# Nanobody recognition of a DUF616 domain-containing protein

The target is a DUF616 domain-containing protein from the TACK group: MIRFYTLPPSDVDWPYILINANNPALGYIRKHRKAIKSVIVDSGIEIFRNPQVKDYPKGHIYRIVKLHNYLRRILPNTEIYTTIPDYPDDYHPGNLWLSLETTNIERTVQNVVKYTEKFDYVNWLIPVQRWNRSPRSIRRCVKLYREYDILSEFNYFAIGNCVEPDAKIIYETVKIARELLPDKKLRALRLVKGFIDSFDSTAWTRPVNSKLGNWSCKNSEERKRFFKAWISRLDEILSQKTLLEAVQSE

The starting nanobody, numbered sequentially along its chain: QVQLQESGGGLVQAGGSLRLSCAASERLSDLKIMGWFRQGPGKEREFAAAILLIFDLTYYADSVKGRFTISRDNDKNTVYLQMNSLKPDDTAVYYCAASKTYRFRRYRPLEKYDYWGQGTQVTVSS

Predicted structure:
Amino acid sequence: MIRFYTLPPSDVDWPYILINANNPALGYIRKHRKAIKSVIVDSGIEIFRNPQVKDYPKGHIYRIVKLHNYLRRILPNTEIYTTIPDYPDDYHPGNLWLSLETTNIERTVQNVVKYTEKFDYVNWLIPVQRWNRSPRSIRRCVKLYREYDILSEFNYFAIGNCVEPDAKIIYETVKIARELLPDKKLRALRLVKGFIDSFDSTAWTRPVNSKLGNWSCKNSEERKRFFKAWISRLDEILSQKTLLEAVQSE
Amino acid sequence: QVQLQESGGGLVQAGGSLRLSCAASERLSDLKIMGWFRQGPGKEREFAAAILLIFDLTYYADSVKGRFTISRDNDKNTVYLQMNSLKPDDTAVYYCAASKTYRFRRYRPLEKYDYWGQGTQVTVSS
Repeated sequence: MIRFYTLPPSDVDWPYILINANNPALGYIRKHRKAIKSVIVDSGIEIFRNPQVKDYPKGHIYRIVKLHNYLRRILPNTEIYTTIPDYPDDYHPGNLWLSLETTNIERTVQNVVKYTEKFDYVNWLIPVQRWNRSPRSIRRCVKLYREYDILSEFNYFAIGNCVEPDAKIIYETVKIARELLPDKKLRALRLVKGFIDSFDSTAWTRPVNSKLGNWSCKNSEERKRFFKAWISRLDEILSQKTLLEAVQSE
Repeated sequence: QVQLQESGGGLVQAGGSLRLSCAASERLSDLKIMGWFRQGPGKEREFAAAILLIFDLTYYADSVKGRFTISRDNDKNTVYLQMNSLKPDDTAVYYCAASKTYRFRRYRPLEKYDYWGQGTQVTVSS
């Protein structure tokens, strides 16, 4: 079964929640905690959309670890995975290069080695990054993970590329990742049927979707109805009924 | 075969400082990890510090953390151990070690290091 993780869907119960470390939506989590089966804490990588941002703020890792520990306390029966802070391949040249030998891939792997060793009690989600939108470049990332023993220690990996517009590049990236990591759980930013175990999307929050109509989400009941319609479409695409059943079990 | 040569040992008063050097016969980029171990009188050889060379990621034994700093110079193929606030208990032979492989969280055991220097004596007088 493929899991769909979403940012908190307003006043709707949902079992698979994505939390942004920079805006964790703790009010939703506390209100809906009985329905939540699994949480992914994302790293807050969107800060790199600003080209003047060269690194995470000082102390960012400690805020993430503190959030992870808080979530474990209020969600004792919930699976919680927290993403290692990683570096994207696509916002601007400064993220691609530190030197001729050190790119966003090496920066990501450095954080993975450092933080998985330092905070060994955290259930880490390991990011896989590529360089310069090249799908084949993830071979470098995975090679480093093999060389530093990350593949033997961890089983859940997240494919990075949060702003990639080209579906062919995403598909090839995910396909290569599955070939390199055949026995690992893979999370992707997009649904790539047959290659992944989970994905996330914010597409259901956008006001324009010609097949579902232009939902002017004026209140929580309209957002709930729109979300349920979106989930029904995903179940249809996946040839499964599990996502809609999770919503209806309320 | 990687050759390692330590230097910079000697006699120093308590509270003093020394800097040890370990020169490698190969480029540091060909190594995954380098470290320092020490063996005090009548004691077994123990981990002091290590560096993952590609990442500049450093590790320290609790007994030296905050007082010792490991660093490197790629142009000289050399790793350093800056030892500050030295205590008589720091008296030991200090060995440089290296490996072309790394195992997750396995930087403390002696057997994870393939190449060793001959050692340099550090003596801290009270």

All structures and effects on binding described here come from a prediction model, and none has been measured in the laboratory.

## 1. F104→I

The first candidate carries F104→I in the binder's CDR3 and, by the model, is less likely to bind than the starting design. F104 lies against the target's T116, E117, D149, I150, E153 and F154, and its backbone hydrogen-bonds to D149. Isoleucine retains only the packing on E117 and E153. A smaller, branched side chain probably cannot cover the surface that the flat ring spans. The starting design remains the current lead.

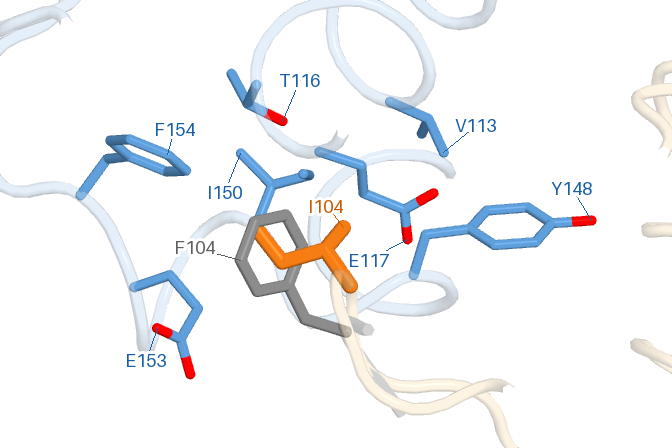
F104→I near target T116, E117, I150, E153 and F154, with the old side chain gray, the new one orange and target residues blue. In every panel, a dashed line is a polar contact in that particular model; the text follows the consensus of the predictions, so the two can differ.

## 2. K32→H and R105→Y

Combining K32→H in CDR1 with R105→Y in CDR3 makes binding much less likely in the model. In the current lead, K32 forms a salt bridge with target E147, and R105 forms another with target D120. Tyrosine is neutral and histidine mostly so, which suggests that both charge pairs would be lost. The candidate has no reliable predicted placement, however, and the effects of the two substitutions cannot be separated. Neither is kept.

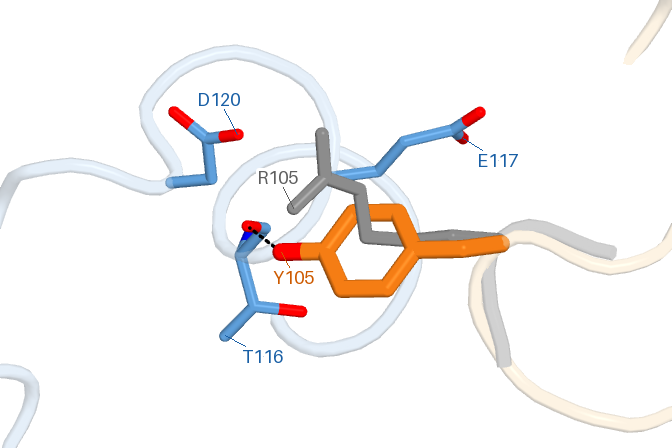
R105→Y beside target T116, E117 and D120.

## 3. F55→H and R105→W

With F55→H in CDR2 and R105→W, the model finds the nanobody far less likely to bind. F55 ordinarily rests on target V109, Q110 and Y148, with a backbone hydrogen bond to Q110. Histidine is more polar and may suit this partly hydrophobic patch poorly, while tryptophan offers no charge to target D120. Either could matter, but no dependable complex emerges to show which. The current lead stands.

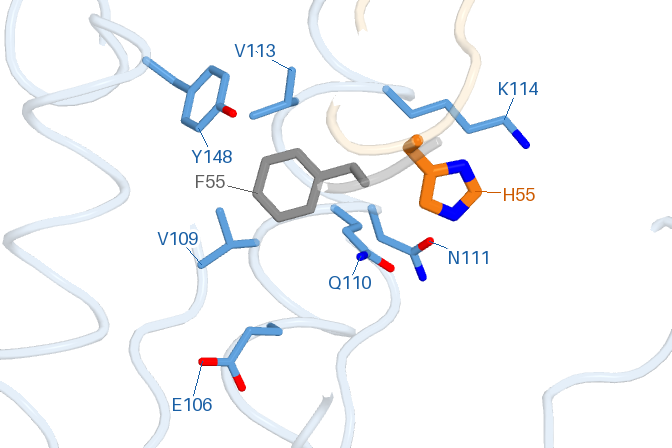
F55→H among target V109, Q110, V113 and Y148.

## 4. I54→L

The CDR2 substitution I54→L yields a candidate that is more likely to bind, by the model. Both side chains pack against Y148 on a target helix, so the contacts do not explain the gain. Leucine has the same size as isoleucine but branches farther from the backbone, which may let it settle more comfortably against the ring. This candidate becomes the current lead, and L54 is carried forward.

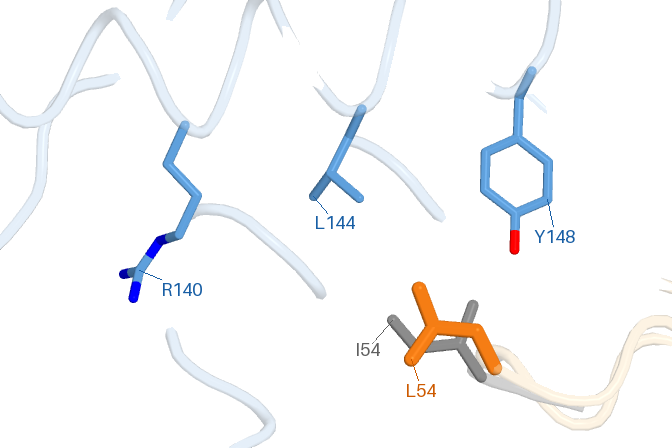
I54→L beside target R140, L144 and Y148.

## 5. F104→L

F104→L leaves the nanobody less likely to bind than the current lead, according to the model. Leucine preserves much of the phenylalanine's role, including packing on target E117, I150, E153 and F154 and the backbone hydrogen bond to D149. It reaches target V113 but no longer packs on T116 or D149. Nearby, binder R103 now packs on D149, and binder R105 switches its salt bridge from D120 to E153.

Since both isoleucine and leucine fall short, the site seems to favor the breadth of an aromatic ring over hydrophobicity alone. F104 stays.

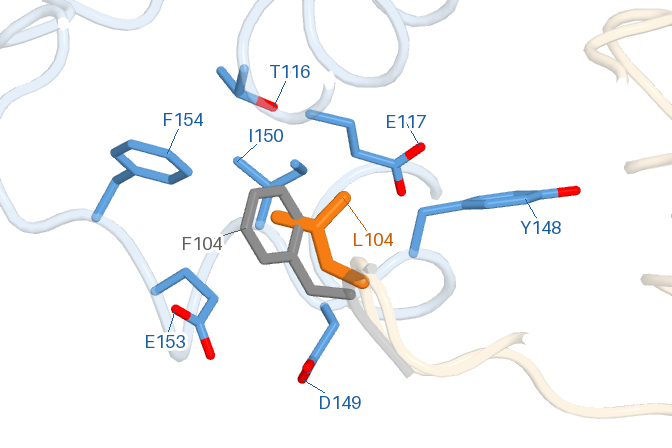
F104→L near target T116, E117, D149, I150, E153 and F154.

## 6. L54→Y and L57→S

This candidate pairs L54→Y with L57→S, both in CDR2, and the model rates it much less likely to bind. Y54 leaves target Y148 to pack on E106 and L144 and hydrogen-bond to R140. S57 hydrogen-bonds to target Q110 but gives up leucine's packing on Q110, V113 and K114.

Elsewhere, binder F55 and Y102 gain contacts, while binder Y59 loses its hydrogen bond to target E117, F104 leaves I150, and R105 stops packing on E117. The new polar contacts apparently do not repay these losses, though neither substitution can be blamed alone. Both are dropped.

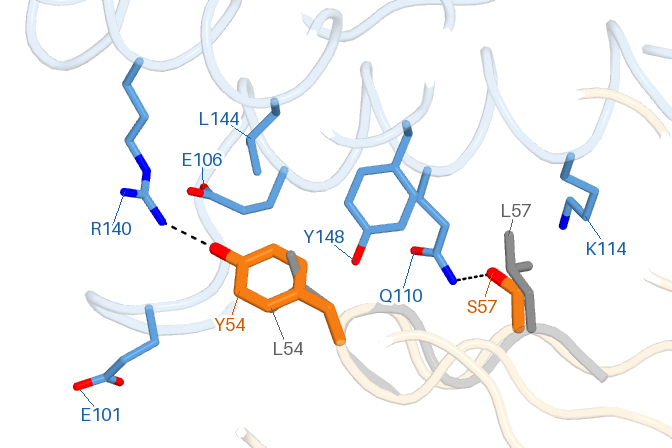
L54→Y and L57→S with target E106, Q110, K114, R140, L144 and Y148.

## 7. K32→L

Binding is predicted to be far less likely after K32→L. Leucine still packs on target E147 and Y148, as the lysine does, but cannot form the salt bridge to E147. Binder L54 and F55 pick up contacts with target L144 and E106, respectively, while binder F104 loses I150 and F154. Position 32 therefore appears to need its charge as well as its hydrocarbon stem, and changing it can unsettle another loop. The current lead keeps K32.

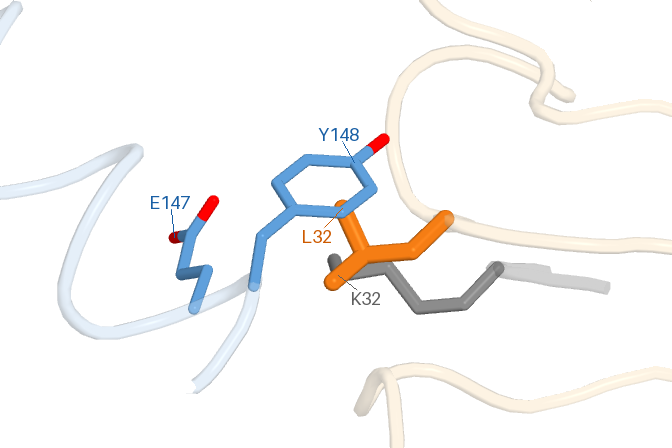
K32→L beside target E147 and Y148.

## 8. Y59→F and Y102→N

Y59→F in CDR2 and Y102→N in CDR3 together give a candidate that the model considers much less likely to bind. In the current lead, both tyrosines hydrogen-bond to target E117, and Y102 also packs on Y148. Phenylalanine lacks the hydroxyl, while asparagine is shorter and has no ring. Weakened recognition of E117 is a plausible cause, but the model cannot place this candidate with confidence. Both tyrosines are retained.

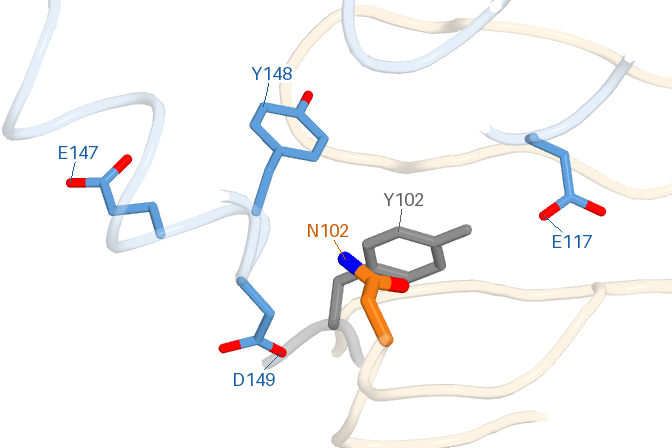
Y102→N near target E117, E147, Y148 and D149.

## 9. L52→V

Shortening a CDR2 side chain with L52→V makes the nanobody less likely to bind, by the model. Valine still touches target Y148, as leucine does, and the differences appear mainly around target E117. Binder Y59 and Y102 lose their hydrogen bonds to it, and F104 no longer packs on it. Binder Y107 moves in to hydrogen-bond and pack there, while Y102 gains target V113. Leucine's size may help hold the surrounding loops in register. L52 stays.

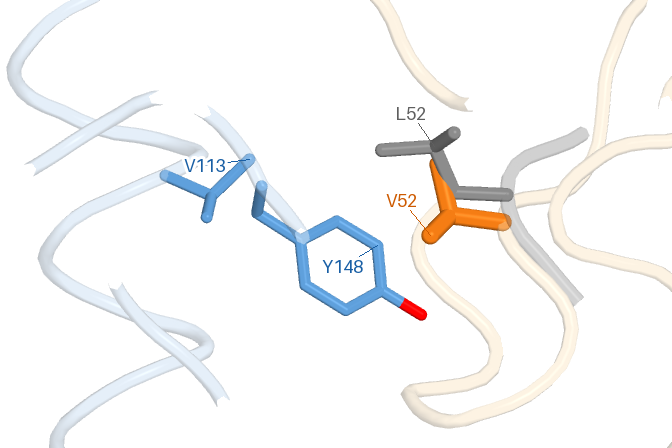
L52→V beside target V113 and Y148.

## 10. L52→Y

The next candidate enlarges the same residue with L52→Y and is far less likely to bind in the prediction. No trustworthy arrangement of the complex is found, so what replaces leucine's contact with target Y148 is unknown. Read alongside the valine result, this suggests a closely fitted space that valine underfills and tyrosine crowds. The current lead is unchanged.

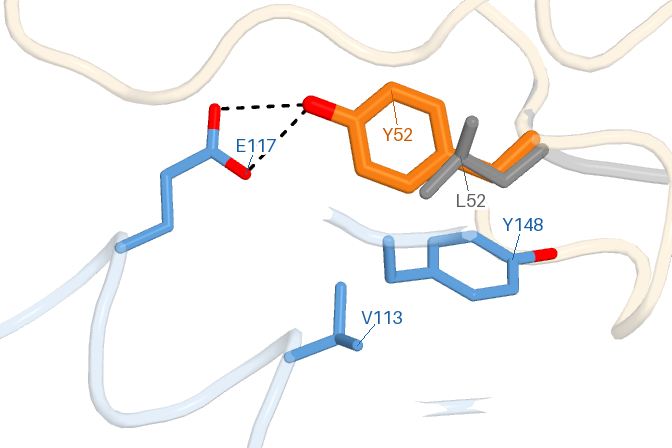
L52→Y near target V113, E117 and Y148.

## 11. L54→T and R105→L

By the model, L54→T with R105→L is much less likely to bind. T54 keeps the packing on target Y148 and adds a hydrogen bond to it. L105, however, only grazes target E117 and lacks arginine's packing and salt bridge at D120. Binder F55 and Y59 also lose their hydrogen bonds to target Q110 and E117, and F104 leaves I150.

Removing a positive charge beside an acidic surface is a plausible cost, although the threonine may contribute too. Neither substitution is adopted.

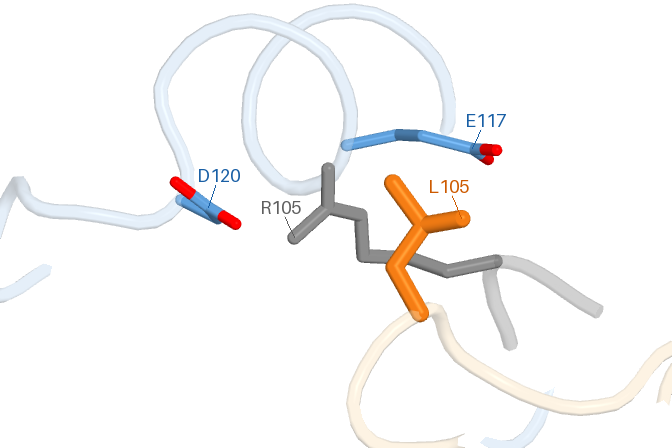
R105→L beside target E117 and D120.

## 12. Y102→R and R105→Y

Exchanging two CDR3 residues through Y102→R and R105→Y makes predicted binding far less likely. The loop keeps its net charge, but the tyrosine that meets target E117 and Y148 and the arginine that pairs with D120 have traded places. The position of each group probably matters more than the loop's composition, although the predicted complex is too uncertain to inspect. The current lead holds.

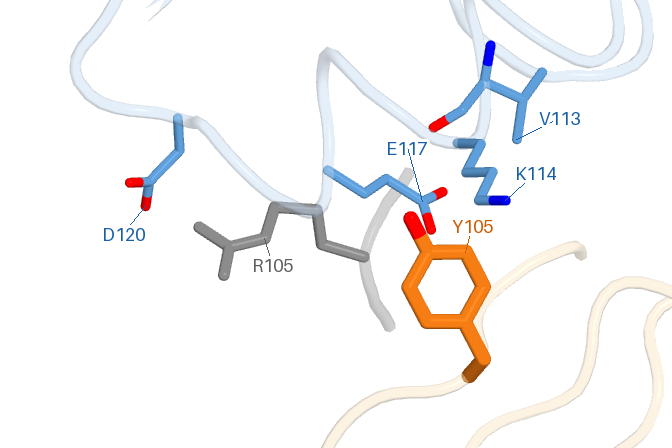
R105→Y near target E117 and D120, with the variant laid onto the earlier design's pose.

## 13. K32→N

With K32→N alone, the model judges the nanobody much less likely to bind. It finds no convincing way to dock the candidate. Asparagine is polar, but it has neither lysine's charge for target E147 nor its long stem for packing on Y148. Together with the leucine result, this suggests that neither a polar nor a hydrophobic neutral residue replaces the salt bridge. K32 remains.

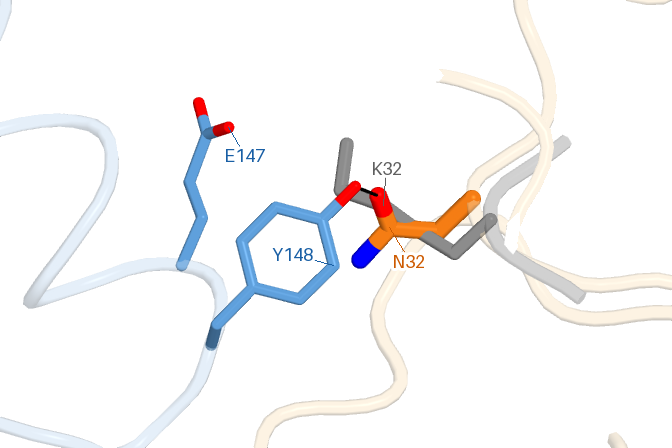
K32→N beside target E147 and Y148.

## 14. F55→N and R103→K

A candidate bearing F55→N in CDR2 and R103→K in CDR3 is, by the model, far less likely to bind. Asparagine removes the ring that covers target V109, Q110 and Y148. Lysine preserves the charge of R103, which only brushes target D149 in the current lead. The lost ring is thus the likelier cause, but the substitutions are not tested separately and the candidate's placement is unreliable. Both are set aside.

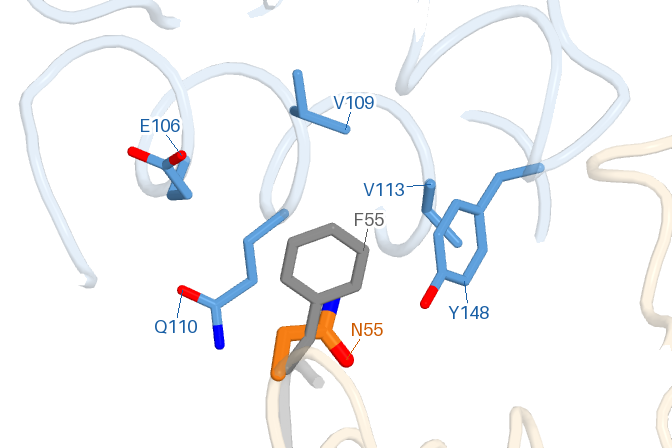
F55→N near target V109, Q110 and Y148, with the variant laid onto the earlier design's pose.

## 15. L57→I and P109→L

L57→I in CDR2 and P109→L in CDR3 produce a candidate that is more likely to bind, according to the model. I57 packs on target Q110, V113 and K114, just as leucine does. Binder position 109 makes no persistent target contact as either proline or leucine. The contacts leave the gain unexplained: a closer fit at 57 or a freer backbone at 109 is possible, but neither can be credited alone. Both are carried into the new current lead.

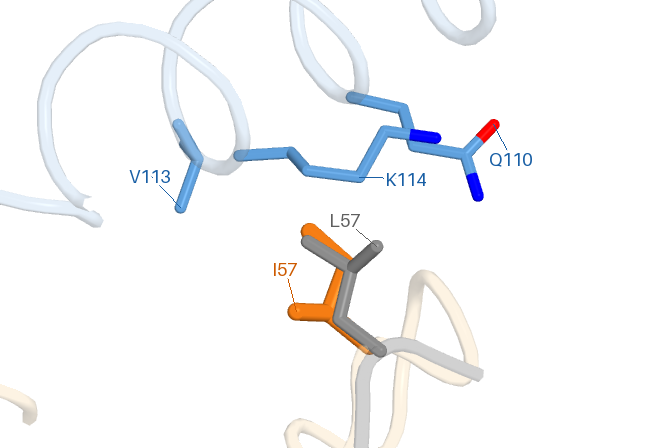
L57→I against target Q110, V113 and K114.

## What the target asks of a binder

The best design overall combines I54→L, L57→I and P109→L: QVQLQESGGGLVQAGGSLRLSCAASERLSDLKIMGWFRQGPGKEREFAAAILLLFDITYYADSVKGRFTISRDNDKNTVYLQMNSLKPDDTAVYYCAASKTYRFRRYRLLEKYDYWGQGTQVTVSS

By the model, it is much more likely to bind than the starting nanobody, and its interface is predicted with moderate confidence.

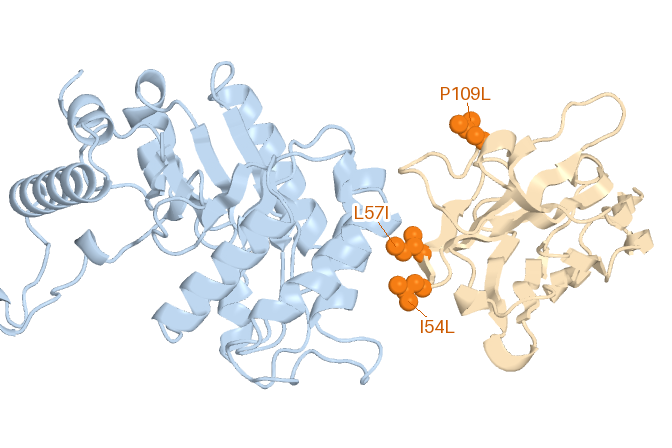
The final complex, with the target pale blue, the binder pale orange and the side chains changed by I54→L, L57→I and P109→L as orange spheres.

The predictions favor a closely fitted hydrophobic CDR2 against the target's helices. Binder L52 and L54 pack on target Y148, F55 extends from Y148 to E106, V109 and Q110, and I57 covers Q110, V113 and K114. In CDR3, they favor an aromatic ring at binder position 104, reaching from target T116 and E117 to I150 and F154.

Around this packing, the target's acidic residues meet complementary groups. Binder K32 pairs with E147, R103 with D149 and R105 with D120, while Y59 and Y102 hydrogen-bond to E117. The evidence is most direct for K32, because the others are changed only in combinations.

The predictions argue against neutralizing K32, shrinking or enlarging L52, and replacing F104 with an aliphatic residue. Less conclusively, they discourage polar replacements in the CDR2 patch and the removal of R105 or the two tyrosines. The favored changes are hydrophobic substitutions that leave the charged and aromatic contacts intact.